A tyrosine near the N terminus of the target, a YlbF family regulator from Bacillota, marks one end of a long, mostly helical site in which hydrophobic patches lie among charged and polar side chains. An 82-residue minibinder is modelled against this site and edited in steps, each compared with the best design so far, the incumbent. All structures and changes in binding are computational predictions, not laboratory measurements.

Target sequence: MLNNSEYIELCEAIGDEILSLPICQTYKKLQHEINNNLEILQLINEFEKAKVSYADVERYGGKYHPDYKDVSERLIEAKSNLFQNPSIKAFKACEKEIQSILDEIAKHISQTIEFKIEKKNKACGCGSGNCSR

Starting binder sequence: MRLEELKPSTPEQAVELALLLAEVRFELFGGSWSARFRRRAREAIRALEEVAEAAGLPPEILERIRRAARRMREEIPDRPPF

Predicted starting complex, target first:
């Protein structure tokens, strides 16, 4: 059993090991490539503009707004152009894999925290607390 | 990797593991364009602060959580990229 100082040292060592994984190094390389590629940055900018236009139309009428069809088609096309880019595809795939590794470790936190929260909610009426939206 | 030793046995150790994962996420994703990951990281830190206060943990642990949250707000842009 580890005391808190020993546990902190273990956490730091594991963090260094995770950051040294080849998948994490690949992720950082993809981030750099995206930040230095004008074509990709233009795809991101167009997607951002399309999202803003869509949000404006949704605010002022939604599907009954005269521009609804045009802003929806623009958003769909801008999203397709961005996510069909090979570097963006690789970036998102890398991100999913890293997230899976971190989520597996995070299960230990959830089990400990849920136990603490469940004891608190059990004292306050668990059935009524979980039903609120 | 020593997963059995990484399993926390106290709420204090669970907070340390959460801070580890938050630090790793910010090292990798802090400049990331994934607004979802940044938002989830912010929410996770806030939730841990609430649990730590409810458990009566030492003020120094609470300050570490607050420092991590402050760094997140300062290092992550407000505008989501995609």
């Amino acid at each position: 059993m580890l005391n808190n100082s020993e546990y902190i040292e273990l956490c730091e060592a594991i963090g260094d090991e995770i950051l040294s994984l080849p998948i994490c190094q690949t992720y950082k390389k993809l981030q750099h490539e995206i930040n230095n590629n004008l074509e990709i940055l233009q795809l991101i900018n167009e997607f951002e503009k399309a999202k803003v236009s869509y949000a404006d139309v949704e605010r002022y009428g939604g599907k009954y707004h005269p521009d609804y069809k045009d802003v929806s088609e623009r958003l769909i096309e801008a999203k397709s152009n961005l996510f069909q880019n090979p570097s963006i595809k690789a970036f998102k795939a890398c991100e999913k894999e890293i997230q899976s590794i971190l989520d597996e470790i995070a299960k230990h936190i959830s089990q400990t925290i849920e136990f603490k929260i469940e004891k608190k909610n059990k004292a306050c009426g668990c059935g009524s607390g979980n039903c609120s939206r | 990797m020593r997963l059995e030793e990484l399993k926390p046995s106290t709420p204090e150790q669970a907070v340390e593991l959460a801070l580890l994962l938050a630090e790793v996420r910010f090292e990798l994703f802090g400049g990331s364009w994934s607004a979802r990951f940044r938002r989830r990281a912010r929410e996770a830190i806030r939730a841990l602060e609430e649990v730590a206060e409810a458990a009566g943990l030492p003020p120094e642990i609470l300050e570490r959580i607050r420092r991590a949250a402050r760094r997140m707000r300062e290092e992550i842009p407000d505008r989501p990229p995609f």

## Step 1: M1E, A18M, L48Y

Together, M1E, A18M and L48Y score far below the starting design. Beforehand, binder Met1 lies against target Ile14 and Ile18, binder Ala18 meets target Ile109, and binder Leu48 has no consistent partner. Glutamate may suit the isoleucine patch poorly, but the variant cannot be placed reliably and no edit is isolated.

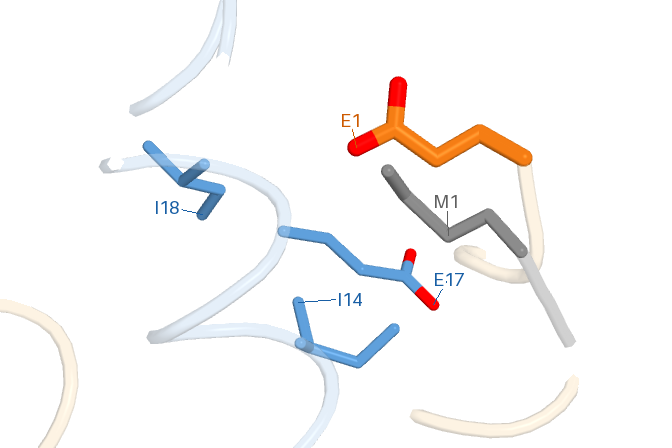
M1E is shown near target Ile14, Glu17 and Ile18, with the old side chain gray, the new one orange and target residues blue. Here and below, any dashes link polar atoms that lie close in one sampled model; the text counts only contacts that most of the models share.

## Step 2: L28G, F37D

The pair L28G and F37D is computed to be unfavorable. Glycine gives up most of the leucine's packing against target Leu19 and Cys24. Aspartate replaces a ring resting on target Glu95 and Gln99 with a negative charge beside that glutamate. Either lost packing or repulsion could be responsible.

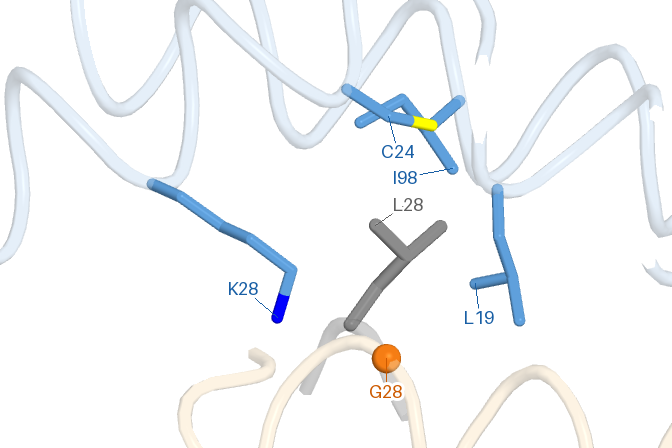
L28G is shown with target Leu19, Cys24, Lys28 and Ile98.

## Step 3: Q13E, E16I, A18R

The variant with Q13E, E16I and A18R is inferior by the score. Binder position 13 keeps its contact with target Tyr7 but loses a hydrogen bond to the target Leu2 backbone. The isoleucine adds target Cys11, and the arginine hydrogen-bonds to target Ala106 and Ser110, evidently without making up the cost.

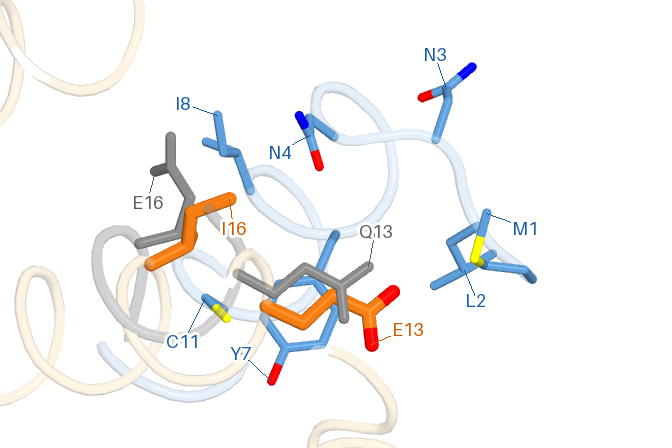
E16I and Q13E appear beside target Leu2, Tyr7, Ile8 and Cys11.

## Step 4: Q13V

Q13V alone scores far below the incumbent. No reliable binding geometry emerges. Valine, like the glutamate of step 3, lacks the glutamine's amide, which suggests that hydrogen-bond donation to the target Leu2 backbone helps anchor the binder.

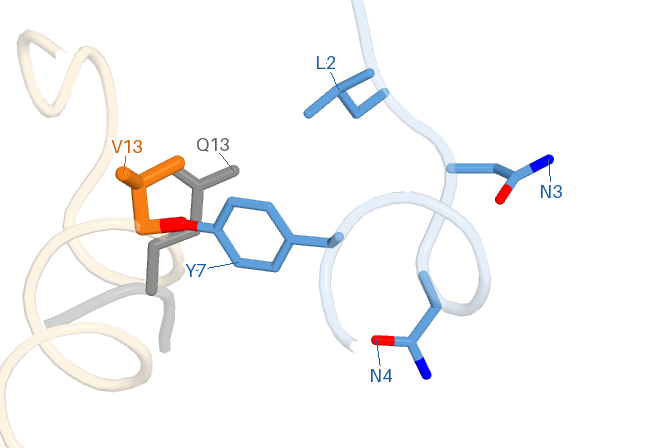
Q13V is drawn with target Leu2, Asn3, Asn4 and Tyr7.

## Step 5: P11L

P11L leaves the score essentially unchanged and is not kept. The proline, in the binder's first helix, has no regular partner, whereas leucine reaches Ile113 and Lys116 in a target loop. Packing at this edge appears to add little.

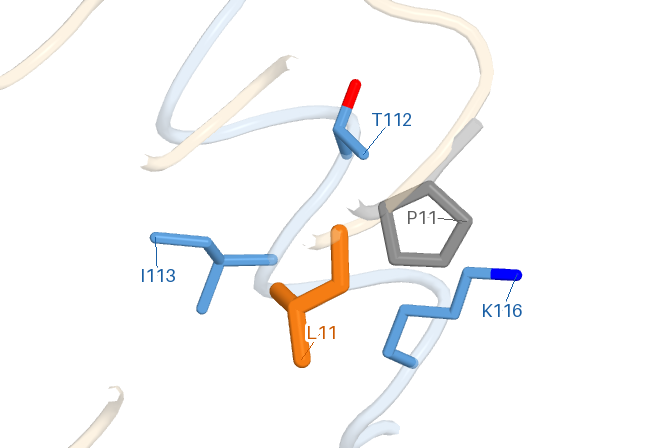
P11L is shown with target Thr112, Ile113 and Lys116.

## Step 6: L6V

L6V scores above the incumbent and is carried forward. This binder loop residue retains its backbone hydrogen bond to target Tyr7 and its contact with target Ile14, while exchanging target Leu10 for His108. The shorter side chain may let the loop settle differently.

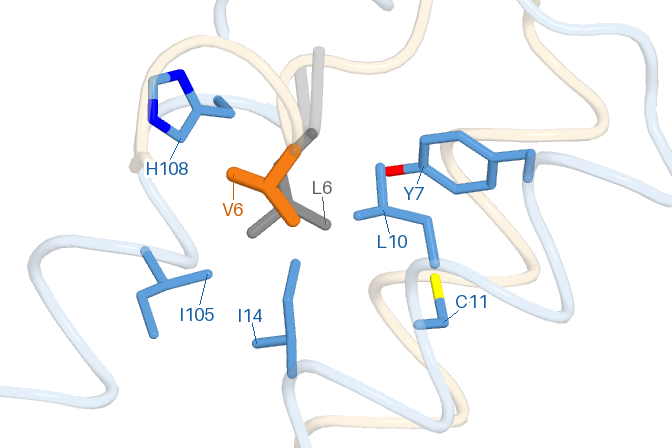
L6V appears among target Tyr7, Leu10, Ile14 and His108.

## Step 7: S32V

S32V is computed to be favorable and joins the incumbent. In the loop after the binder's first helix, the serine's hydrogen bond to target Tyr27 gives way to a backbone bond to target Gln31. Valine also adds packing against target Ile34, a plausible partner for a nonpolar side chain.

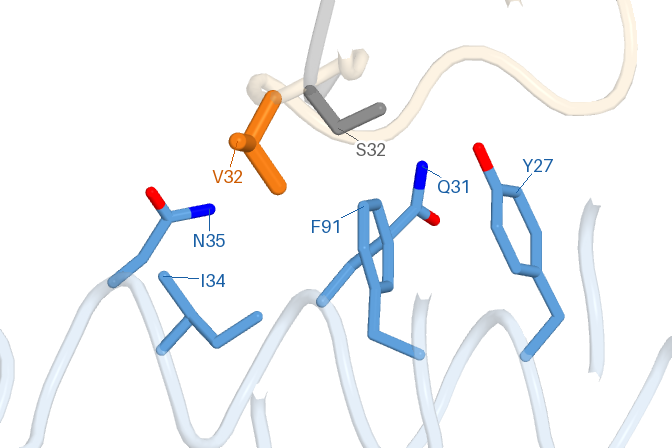
S32V is drawn with target Tyr27, Gln31, Ile34 and Phe91.

## Step 8: F37G

F37G scores about level with the incumbent and is set aside. The ring, on the binder's second helix, rests against target Tyr27 and Glu95. Glycine instead bonds to that glutamate through its backbone, perhaps offsetting the lost packing.

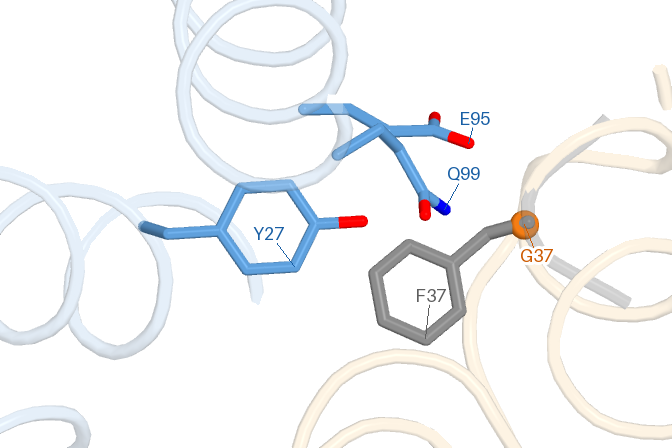
F37G is shown with target Tyr27, Glu95 and Gln99.

## Step 9: R79P

By the score, R79P is markedly inferior. Neither residue at this binder loop position contacts the target consistently, so direct contacts do not explain the result.

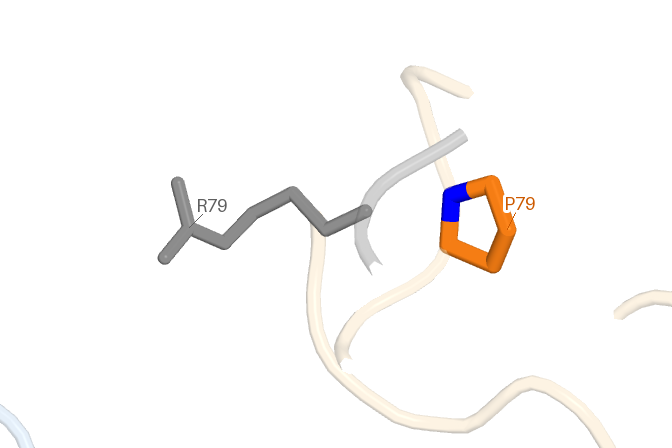
R79P is shown with no target residue near enough to draw.

## Step 10: R2V, R25V

Combining R2V and R25V is computed to be strongly unfavorable. Binder position 2 only grazes the target in either form. Binder Arg25, in the first helix, hydrogen-bonds to target Gln99 and lies against target Leu102. Valine loses the bond and most of the packing, making this the likelier cause.

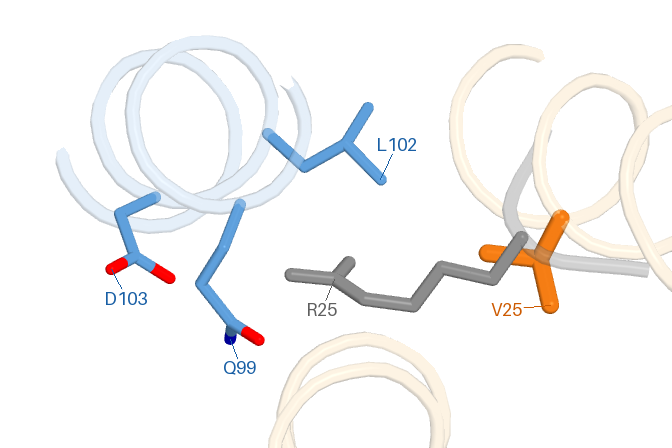
R25V appears with target Gln99, Leu102 and Asp103.

## Step 11: V6L, R25Y, V32S

The set V6L, R25Y and V32S scores far below the incumbent. Tyrosine preserves packing against target Leu102 but not the hydrogen bond to target Gln99. The other edits undo steps 6 and 7, giving up contacts with target His108 and Ile34, so the loss cannot be assigned to one position.

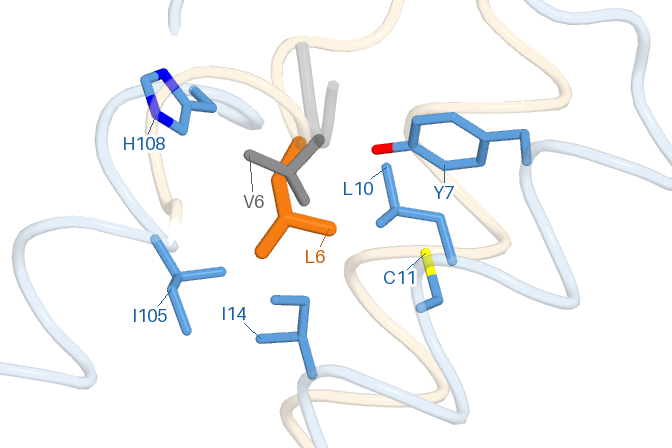
V6L is drawn with target Tyr7, Leu10, Cys11, Ile14, Ile105 and His108.

## Step 12: R25D

On its own, R25D is far inferior by the score. Aspartate scarcely reaches target Leu102 and makes no bond to target Gln99. With target Asp103 nearby, the position probably prefers a long, positive hydrogen-bond donor, consistent with the valine and tyrosine variants.

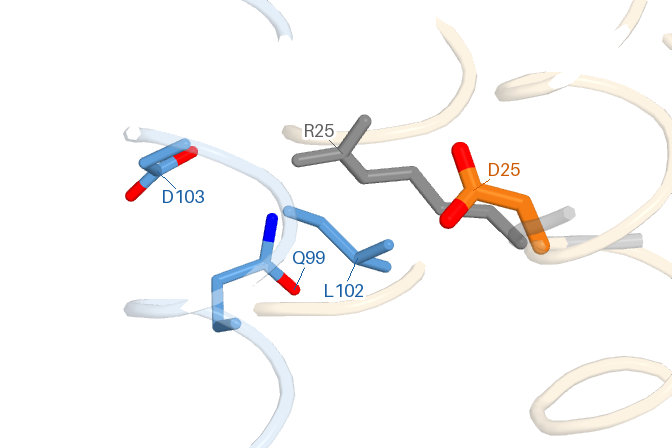
R25D is shown with target Gln99, Leu102 and Asp103.

## Step 13: V32S, F37G, P81S

Together, V32S, F37G and P81S score above the incumbent, and all are kept. Binder Ser32 regains its hydrogen bond to target Tyr27, while the backbones of binder Gly37 and Ser81 bond to target Glu95 and Lys51, respectively. The replaced proline, in the C-terminal loop, only brushed the target. Since F37G alone is neutral and V32S reverses a gain, P81S or the combination may be responsible, but no variant separates them.

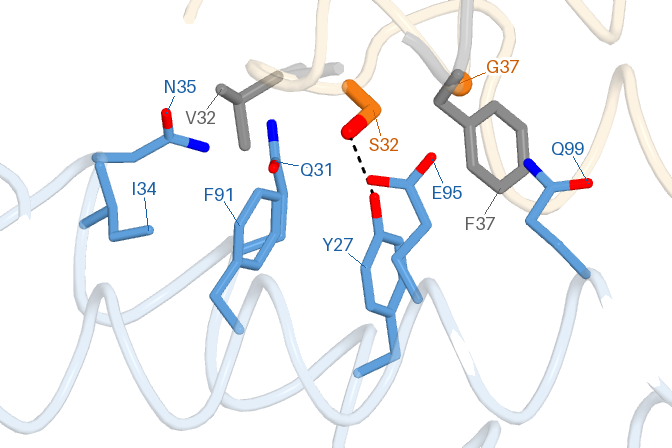
V32S and F37G appear with target Tyr27, Gln31, Phe91 and Glu95.

## Step 14: V6L

V6L makes no appreciable difference to the score, and valine stays. Leucine spreads over target Tyr7, Leu10, Cys11 and Ile14, while the binder loop loses contacts with target His108. The advantage of valine in step 6 thus seems to depend on the surrounding sequence.

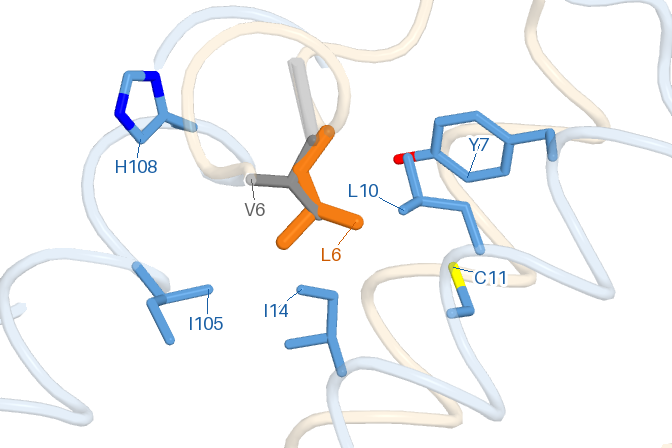
V6L is shown among target Tyr7, Leu10, Cys11, Ile14 and His108.

## Step 15: L17G, R79P

The variant with L17G and R79P is superior by the score and becomes the incumbent. Glycine, in the binder's first helix, surrenders most of the leucine's packing against target Tyr7, Ile105 and Ile109, while binder Val6 gains target Leu10 and Ile109. The proline merely skims target Glu48. Repacking may help, but the contacts do not readily explain the gain, particularly given the cost of R79P in step 9.

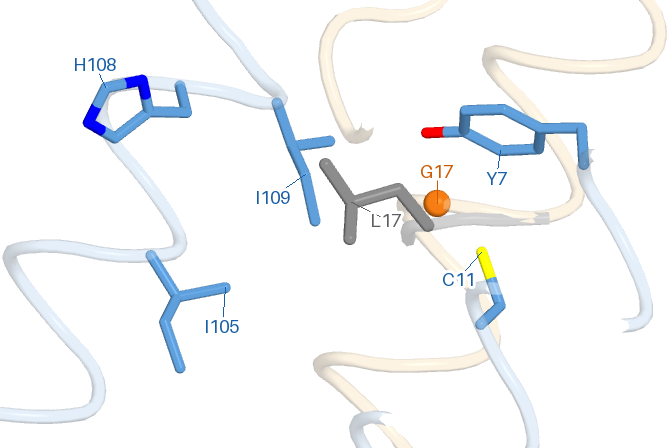
L17G is drawn with target Tyr7, Cys11, Ile105 and Ile109.

## Step 16: V24I, A44I

V24I with A44I is computed to be highly unfavorable. Binder position 24, in the first helix, shifts from target Ile18 and Leu102 to target Gly15 and Leu19. Binder position 44, in the second helix, remains without a consistent partner. Added bulk could disturb either the interface or the binder's own packing.

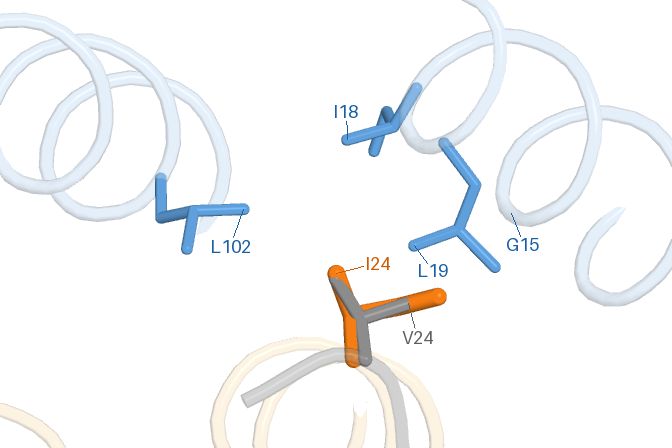
V24I appears with target Gly15, Ile18, Leu19 and Leu102.

## Step 17: S34D

S34D scores below the incumbent. The serine, in a binder loop, hydrogen-bonds to target Glu95. Aspartate gains a bond to target Tyr27 and a salt bridge with target Lys92, but placing a like charge beside the glutamate probably outweighs both.

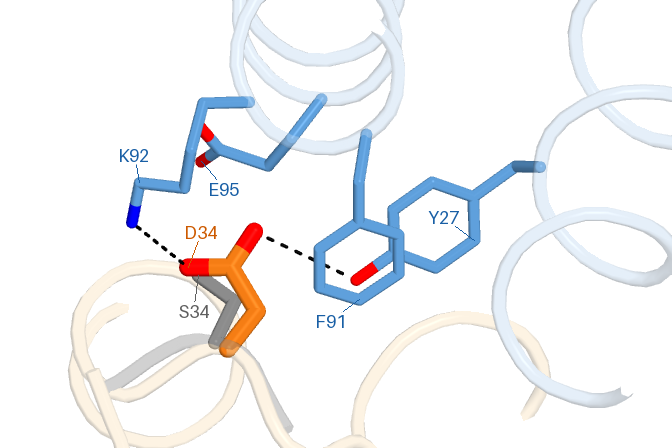
S34D is shown with target Tyr27, Phe91, Lys92 and Glu95.

## Final design and target preferences

The best design is that of step 15, which scores far above the start and differs from it by L6V, L17G, F37G, R79P and P81S.

Final binder sequence: MRLEEVKPSTPEQAVEGALLLAEVRFELFGGSWSARGRRRAREAIRALEEVAEAAGLPPEILERIRRAARRMREEIPDPPSF

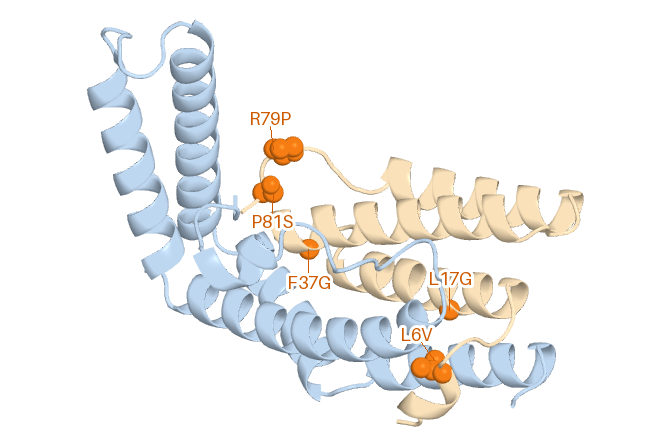
The final complex has the target in pale blue and the binder in pale orange, with side chains that differ from the start as orange spheres.

The predictions favor an extended nonpolar face with well-placed hydrogen-bond donors. Binder Leu20, Leu21, Val24, Leu28 and Phe29 cover the target helices, and binder Met1 and Val6 meet the patch around target Ile14. Binder Trp33 and Phe82 set aromatic rings against target Ile44 and Phe91. Most of these roles rest on modelled contacts alone.

Single edits support three polar choices in the binder: glutamine at 13 for the target Leu2 backbone, arginine at 25 for target Gln99 and Asp103, and serine at 34 for target Glu95. Glycine is tolerated at binder position 37, whereas binder Gly17, Pro79 and Ser81 are supported only in combinations. The predictions disfavor acidic side chains near target Glu95 or Asp103, removal of the amide at binder position 13, and joint enlargement of binder positions 24 and 44.